Side-chain requirements of a minibinder against a diatom EF-1-gamma domain

The site on this EF-1-gamma C-terminal domain-containing protein from Bacillariophyta poses a mixed chemical problem. Aromatic and aliphatic side chains, which favor burial, lie among acidic groups and strand backbone, which need polar partners once water is displaced. A binder has to satisfy both in a single pose.

The target sequence is: MAEEQPPEVKAEAREFMSNLVGSGPSPNDFNGGDGIDMAAWKATYASSAKDDALMEKFWSVYDPSSTSIWTMVYDEADSNENLDDTVEIVKEFMSKTESIKDHCFGVMHILGEGLEIEGLWVFNGEDPEELFGANEDTSWYSWSQIGPDATDLVKKAVTGFLAPTDGKLDGKAIRNTQAFC

The starting binder, a 63-residue design with three helices, is: MRKRKSKLSQRLNLEFSKMLYKYGLVDISTSSKEYAKAFAKIPDEKLDAAEKAINKAIEALKQ

A model of the two together, with the target as the first chain:
Amino acid sequence: MAEEQPPEVKAEAREFMSNLVGSGPSPNDFNGGDGIDMAAWKATYASSAKDDALMEKFWSVYDPSSTSIWTMVYDEADSNENLDDTVEIVKEFMSKTESIKDHCFGVMHILGEGLEIEGLWVFNGEDPEELFGANEDTSWYSWSQIGPDATDLVKKAVTGFLAPTDGKLDGKAIRNTQAFC
Amino acid sequence: MRKRKSKLSQRLNLEFSKMLYKYGLVDISTSSKEYAKAFAKIPDEKLDAAEKAINKAIEALKQ
């Protein structure tokens, strides 16, 4: 009666625990192709109006078999005291990500009176693990996976980060935007 | 004052989010950031306790 998970569930649980400590025999395989040409996409993003045409271009180069999409929030927003210092937090995050610039793209916003930092990142990889290794400031952020499957809801969320309308994200005023271009 | 996440806490955030996504337990119809916001609020003491428990569980599985 108190028996037991099927063997495949026990194997999956063991794999999950091993991945948590990074000591398993190998990481889960990712079915990686080359992913997005990040240099070309970043040049397009930087030079374009942030509108529906830009987002159509994004989805045209997007490949769910070789990318992942994650949102993130800054853990310590309650400690943010002024916009200028908060902008520097985001700029520093971007500068520490330079060593993997060809493998990712991201947009980070400072929102509202609370100076919350929220961002969306796209990786040529299944997760932000490479970013965590390259950028020590990632230890101050918390992450949610929302892709690679680009459902209509996911596309709406991505559009809200990359090409916001009305200068708002989730009903809060965007006080500053930094893109990792 | 809170402390930055340890590497194990960063892995907990990452792997738990991947599991929720894999099993279709992520509901972005309300917010794409709700799990991240919830994780951001976990007190340091609870993360430390979870790390100790995770390490004990891994050792037990190796036995």

All structures and effects on binding described here are computed, so they are plausible estimates and not measurements. Each candidate makes one change to the best design so far, initially the starting binder, and is compared with it. Residues given by letter and number belong to the target unless marked as the binder's.

The first candidate changes K to M at position 5, in the binder's opening loop, and scores below the starting design. The lysine forms a salt bridge with D75 and hydrogen bonds to S142 and the Y141 backbone. Methionine keeps the main-chain bond to S139 but loses these polar contacts, and the pose shifts. Similar length apparently cannot replace a charged amino group.

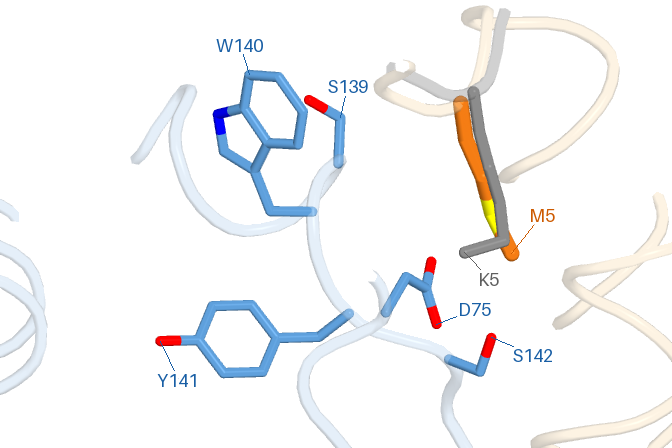
K to M at position 5 near D75, S139, Y141 and S142, with the old side chain gray, the new one orange and target residues blue. Throughout, dashed lines are the polar contacts of just the one model drawn; a bond that most other predictions lack is treated as absent in the text.

Changing S to A at position 32, in the second helix, is predicted to diminish binding. The serine rests against I146 and bonds to T71 through its backbone, whereas alanine only grazes T71 and S144. The binder also moves and loses contacts along its first helix, so the cost may not be local.

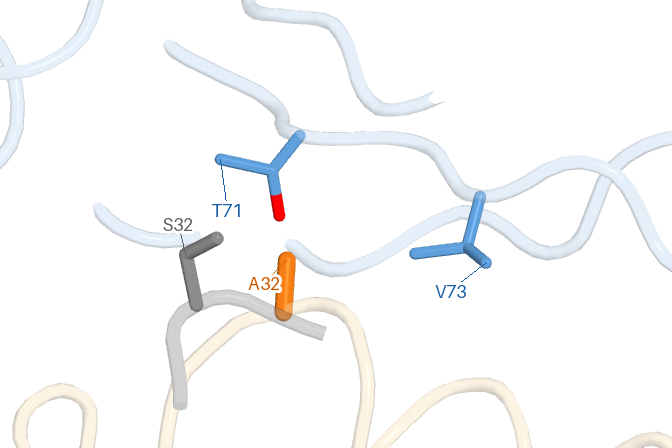
S to A at position 32 near T71 and V73, with the old binder overlaid on the new pose.

With L to F at position 14, in the first helix, the modelled interface deteriorates. Leucine fits among W70, D127, P128 and F132. Phenylalanine retains W70 and F132 and reaches W143, but gives up D127 and P128. Despite its aromatic neighbors, the rigid ring seems to suit this space less well than a branched chain.

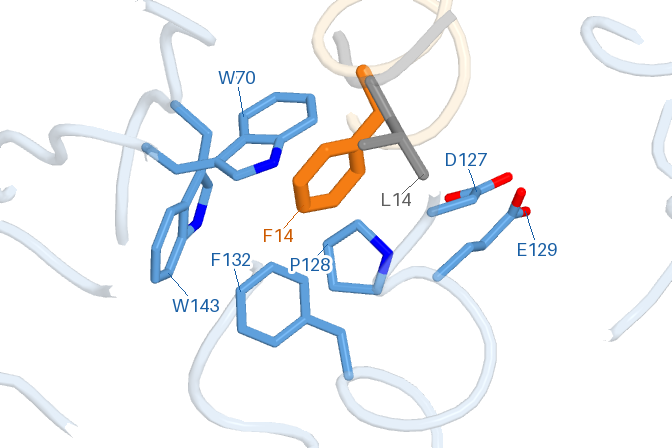
L to F at position 14 among W70, D127, P128, F132 and W143.

The candidate with K to P at position 5 is expected to be a much weaker binder. Proline touches S139 and W140 but makes none of the lysine's polar contacts, and the pose changes. It lacks an amide hydrogen, and even the main-chain bond to S139 disappears, which may explain why it fares worse than methionine.

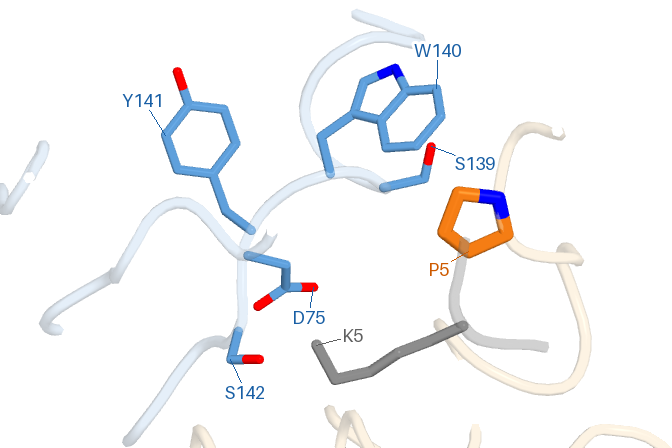
K to P at position 5 beside D75, S139, W140, Y141 and S142.

A to T at position 57, in the third helix, is predicted to be damaging. Alanine only brushes M17, and threonine adds just a marginal approach to L20. These contacts explain little, although the pose shifts and threonine's branching generally suits a helix less well.

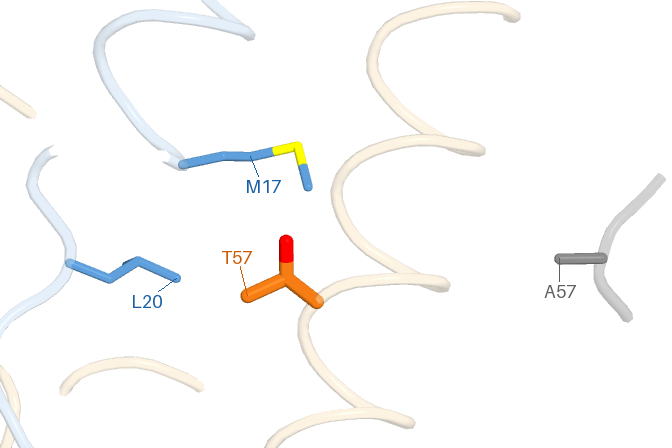
A to T at position 57 near the target's M17 and L20, with the old binder overlaid on the new pose.

Replacing E with L at position 15, in the first helix, gives a candidate that scores below the starting design. The glutamate lies against F16, N19 and L20 in the target's N-terminal segment. Leucine might seem suited to such company, yet it finds no lasting contact as the binder repositions.

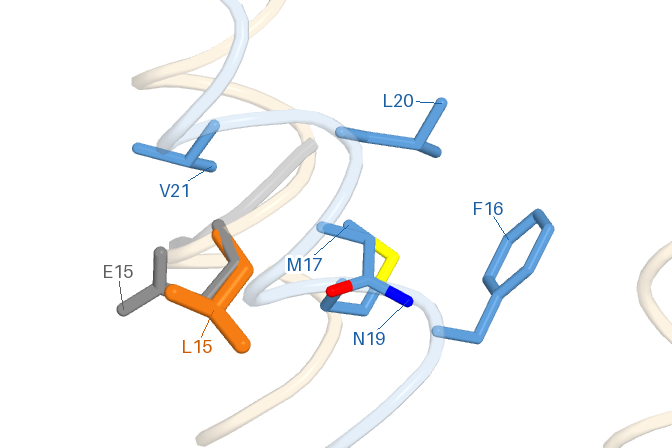
E to L at position 15 near the target's F16, N19 and L20.

The modelled interface deteriorates sharply with L to D at position 12, in the same helix. Leucine contacts the target's L20, while aspartate holds no persistent contact and the pose moves. A short, charged side chain is a poor partner for leucine and may also destabilize the helix.

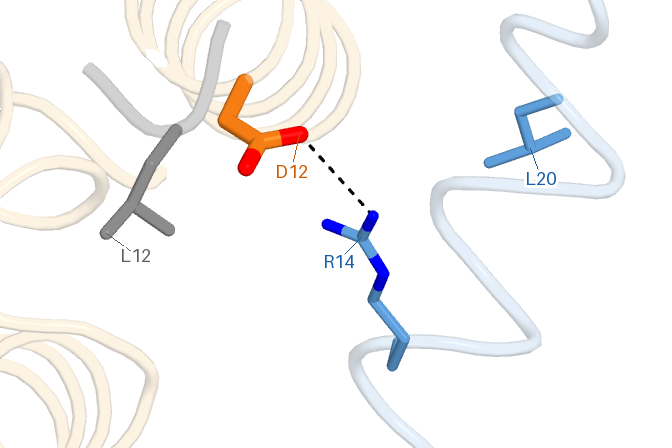
L to D at position 12 near the target's R14 and L20.

Q to F at position 10, early in the first helix, is expected to give a weaker binder. Glutamine lies against F132 and S139 and hydrogen bonds to both the side chain and backbone of T138. Phenylalanine spreads onto P128 as well, in a shifted pose, but cannot make those bonds. The added nonpolar contact probably fails to repay their loss.

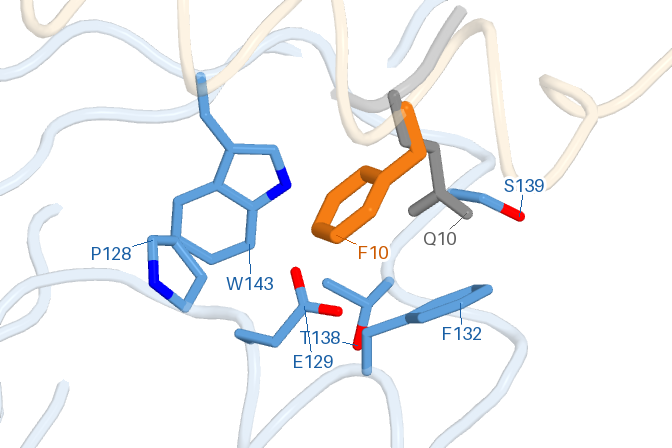
Q to F at position 10 among P128, F132, T138 and S139.

Changing I to N at position 28, in the loop before the second helix, is predicted to boost binding. Isoleucine touches I146, L153 and V154, and asparagine keeps only L153. However, the binder's S29 now meets A157 and bonds to D170, and its R4 pairs with E136, while some other contacts lapse. Asparagine often favors turns, so the benefit may come from how the loop sets its neighbors. This becomes the best design so far.

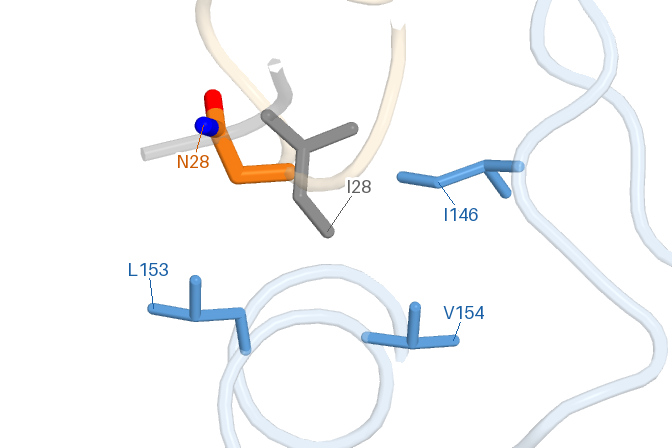
I to N at position 28 beside I146, L153 and V154.

On this new background, S to A at position 32 is predicted to be tolerated, with essentially no difference in outcome. Here the serine hydroxyl bonds to T71 and S144. Alanine loses these bonds but preserves a backbone bond to S144, suggesting that the hydroxyl is dispensable in this pose. The change is not carried forward.

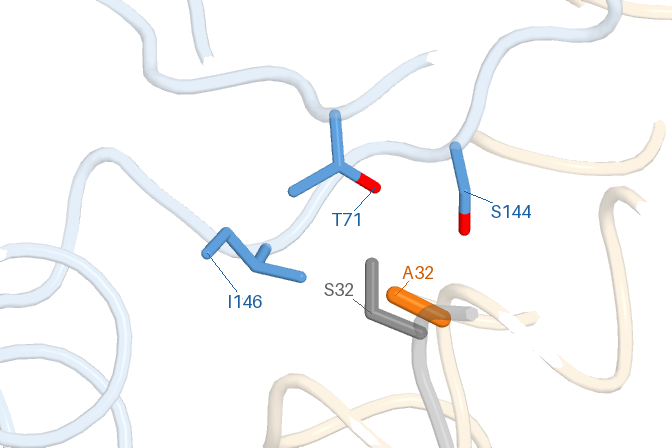
S to A at position 32 near T71, S144 and I146.

L to R at position 8, near the start of the first helix, is predicted to be advantageous. Leucine touches the target's L20, whereas arginine has no stable partner. The pose shifts, and the binder's R11 also leaves N19 and L20. No new contact explains the gain, though a positive charge may suit this acidic target. The candidate, which retains N at position 28, becomes the best design so far.

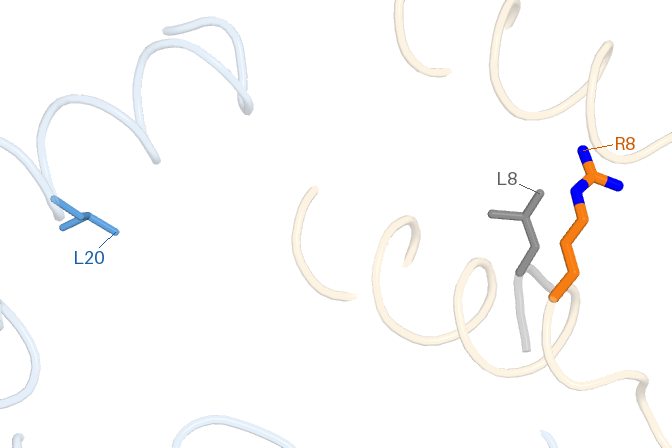
L to R at position 8 near the target's L20.

With both changes in place, S to A at position 32 scores far below the best design so far. The serine's bond to T71 gives way to a backbone bond to S144, the pose shifts, and the binder's N28, S29 and Y35 lose their hold on L153, A157 and S144. Since losing the hydroxyl was harmless on the previous background, the penalty more likely reflects this displacement than the missing bond alone.

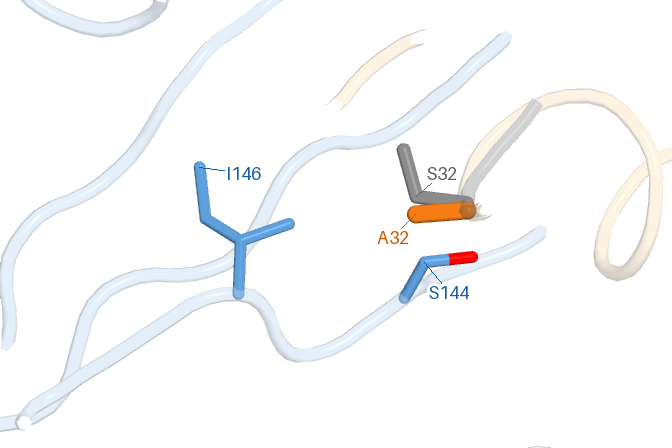
S to A at position 32 near S144 and I146, with the old binder overlaid on the new pose.

Y to R at position 23, in the first helix, is predicted to diminish binding greatly. Tyrosine has no regular contact with the target, while arginine reaches L20 and S23. The repositioned binder gains contacts with F16 and P27 but loses those from its S29 to A157 and its Y35 to S144. Engaging the N-terminal segment may come at the second helix's expense.

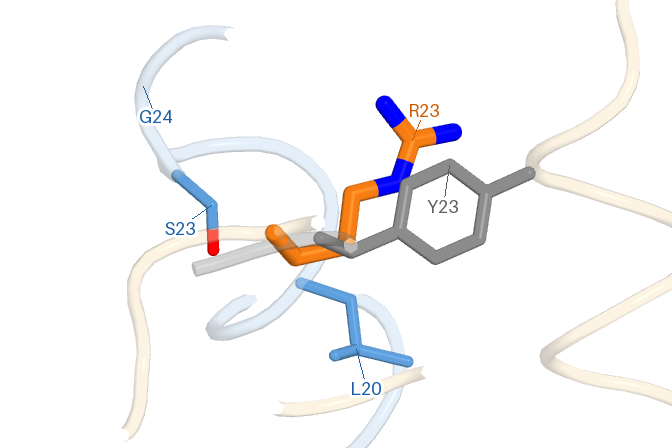
Y to R at position 23 near the target's L20, S23 and G24, with the old binder overlaid on the new pose.

The change from K to R at position 5 is predicted to be severely damaging. Arginine preserves the charge and the bonds to S139 and S142, but the pose shifts and, like methionine and proline, it misses D75 and the Y141 backbone. The site appears to need the reach and compact tip of lysine.

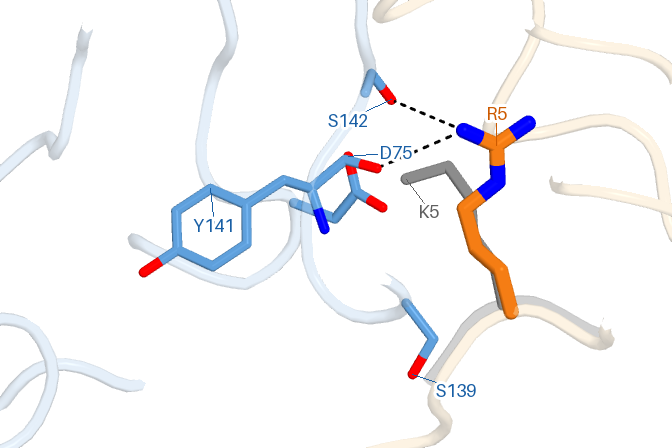
K to R at position 5 beside D75, S139, Y141 and S142.

N to W at position 28 yields what is expected to be a far weaker binder. Tryptophan trades asparagine's contact with L153 for I146 and V154, and the second helix shifts, losing contact from the binder's S29 to A157 and its Y35 to S144. As isoleucine also scores below asparagine, hydrophobic bulk seems unhelpful here despite the nonpolar surroundings.

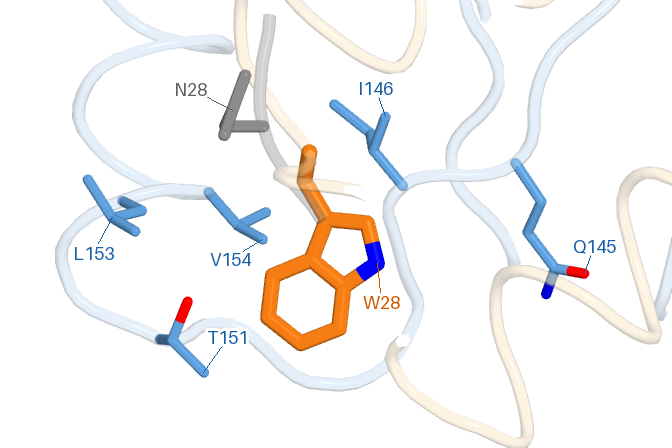
N to W at position 28 near I146, L153 and V154.

With L to R at position 20, in the first helix, the modelled interface deteriorates markedly. Leucine makes no sustained target contact, and arginine merely skims S144. In the altered pose, the binder's S32 loses T71 and its R4 approaches the like-charged K96. The leucine may support the binder's own fold, though the contacts cannot establish this.

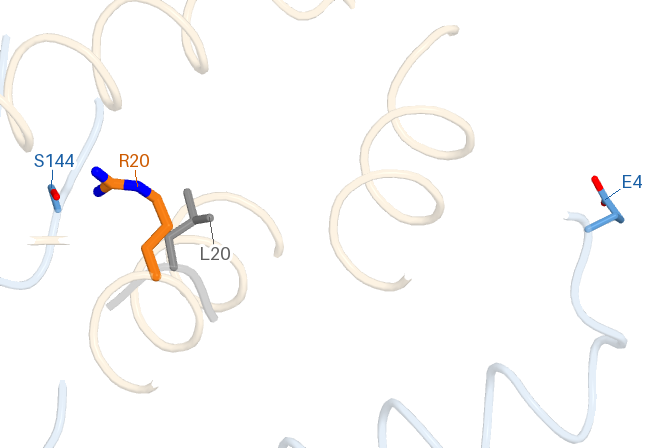
L to R at position 20 near the target's E4 and S144.

The best design overall carries I to N at position 28 and L to R at position 8. It scores far above the starting binder, and its interface is predicted with confidence.

Its sequence is: MRKRKSKRSQRLNLEFSKMLYKYGLVDNSTSSKEYAKAFAKIPDEKLDAAEKAINKAIEALKQ

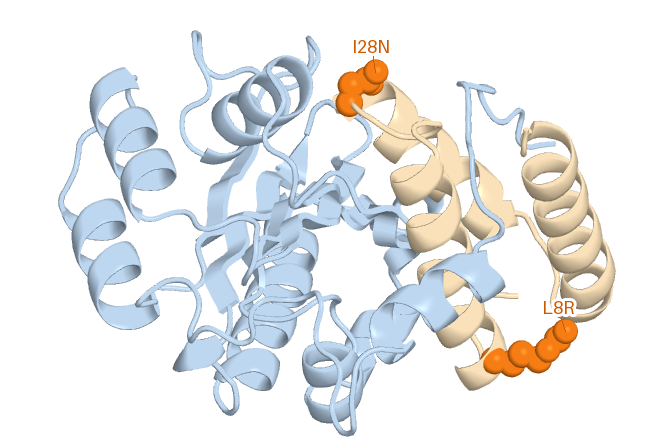
The final complex, with the target pale blue, the binder pale orange and side chains that differ from the start as orange spheres.

The predictions favor a binder that follows the target from T138 to D149 and meets the acidic groups nearby. They call for lysine at position 5, linking D75, S139, Y141 and S142, a hydrogen-bonding glutamine at position 10 for T138, and leucine at position 14 against W70, P128 and F132. Other modelled contacts go untested by substitution. The binder's N13, S17 and Y21 bond to the target's backbone, while its R2, R4, K18 and K33 pair with acidic side chains.

On the binder, the predictions also favor a small polar asparagine at position 28, arginine at 8 and serine at 32, while leaving positions 12, 15, 20, 23 and 57 unchanged. They weigh against aromatic bulk at positions 10, 14 and 28, against treating arginine as equivalent to lysine at position 5, and against changes that unseat the second helix, even when these add contacts elsewhere.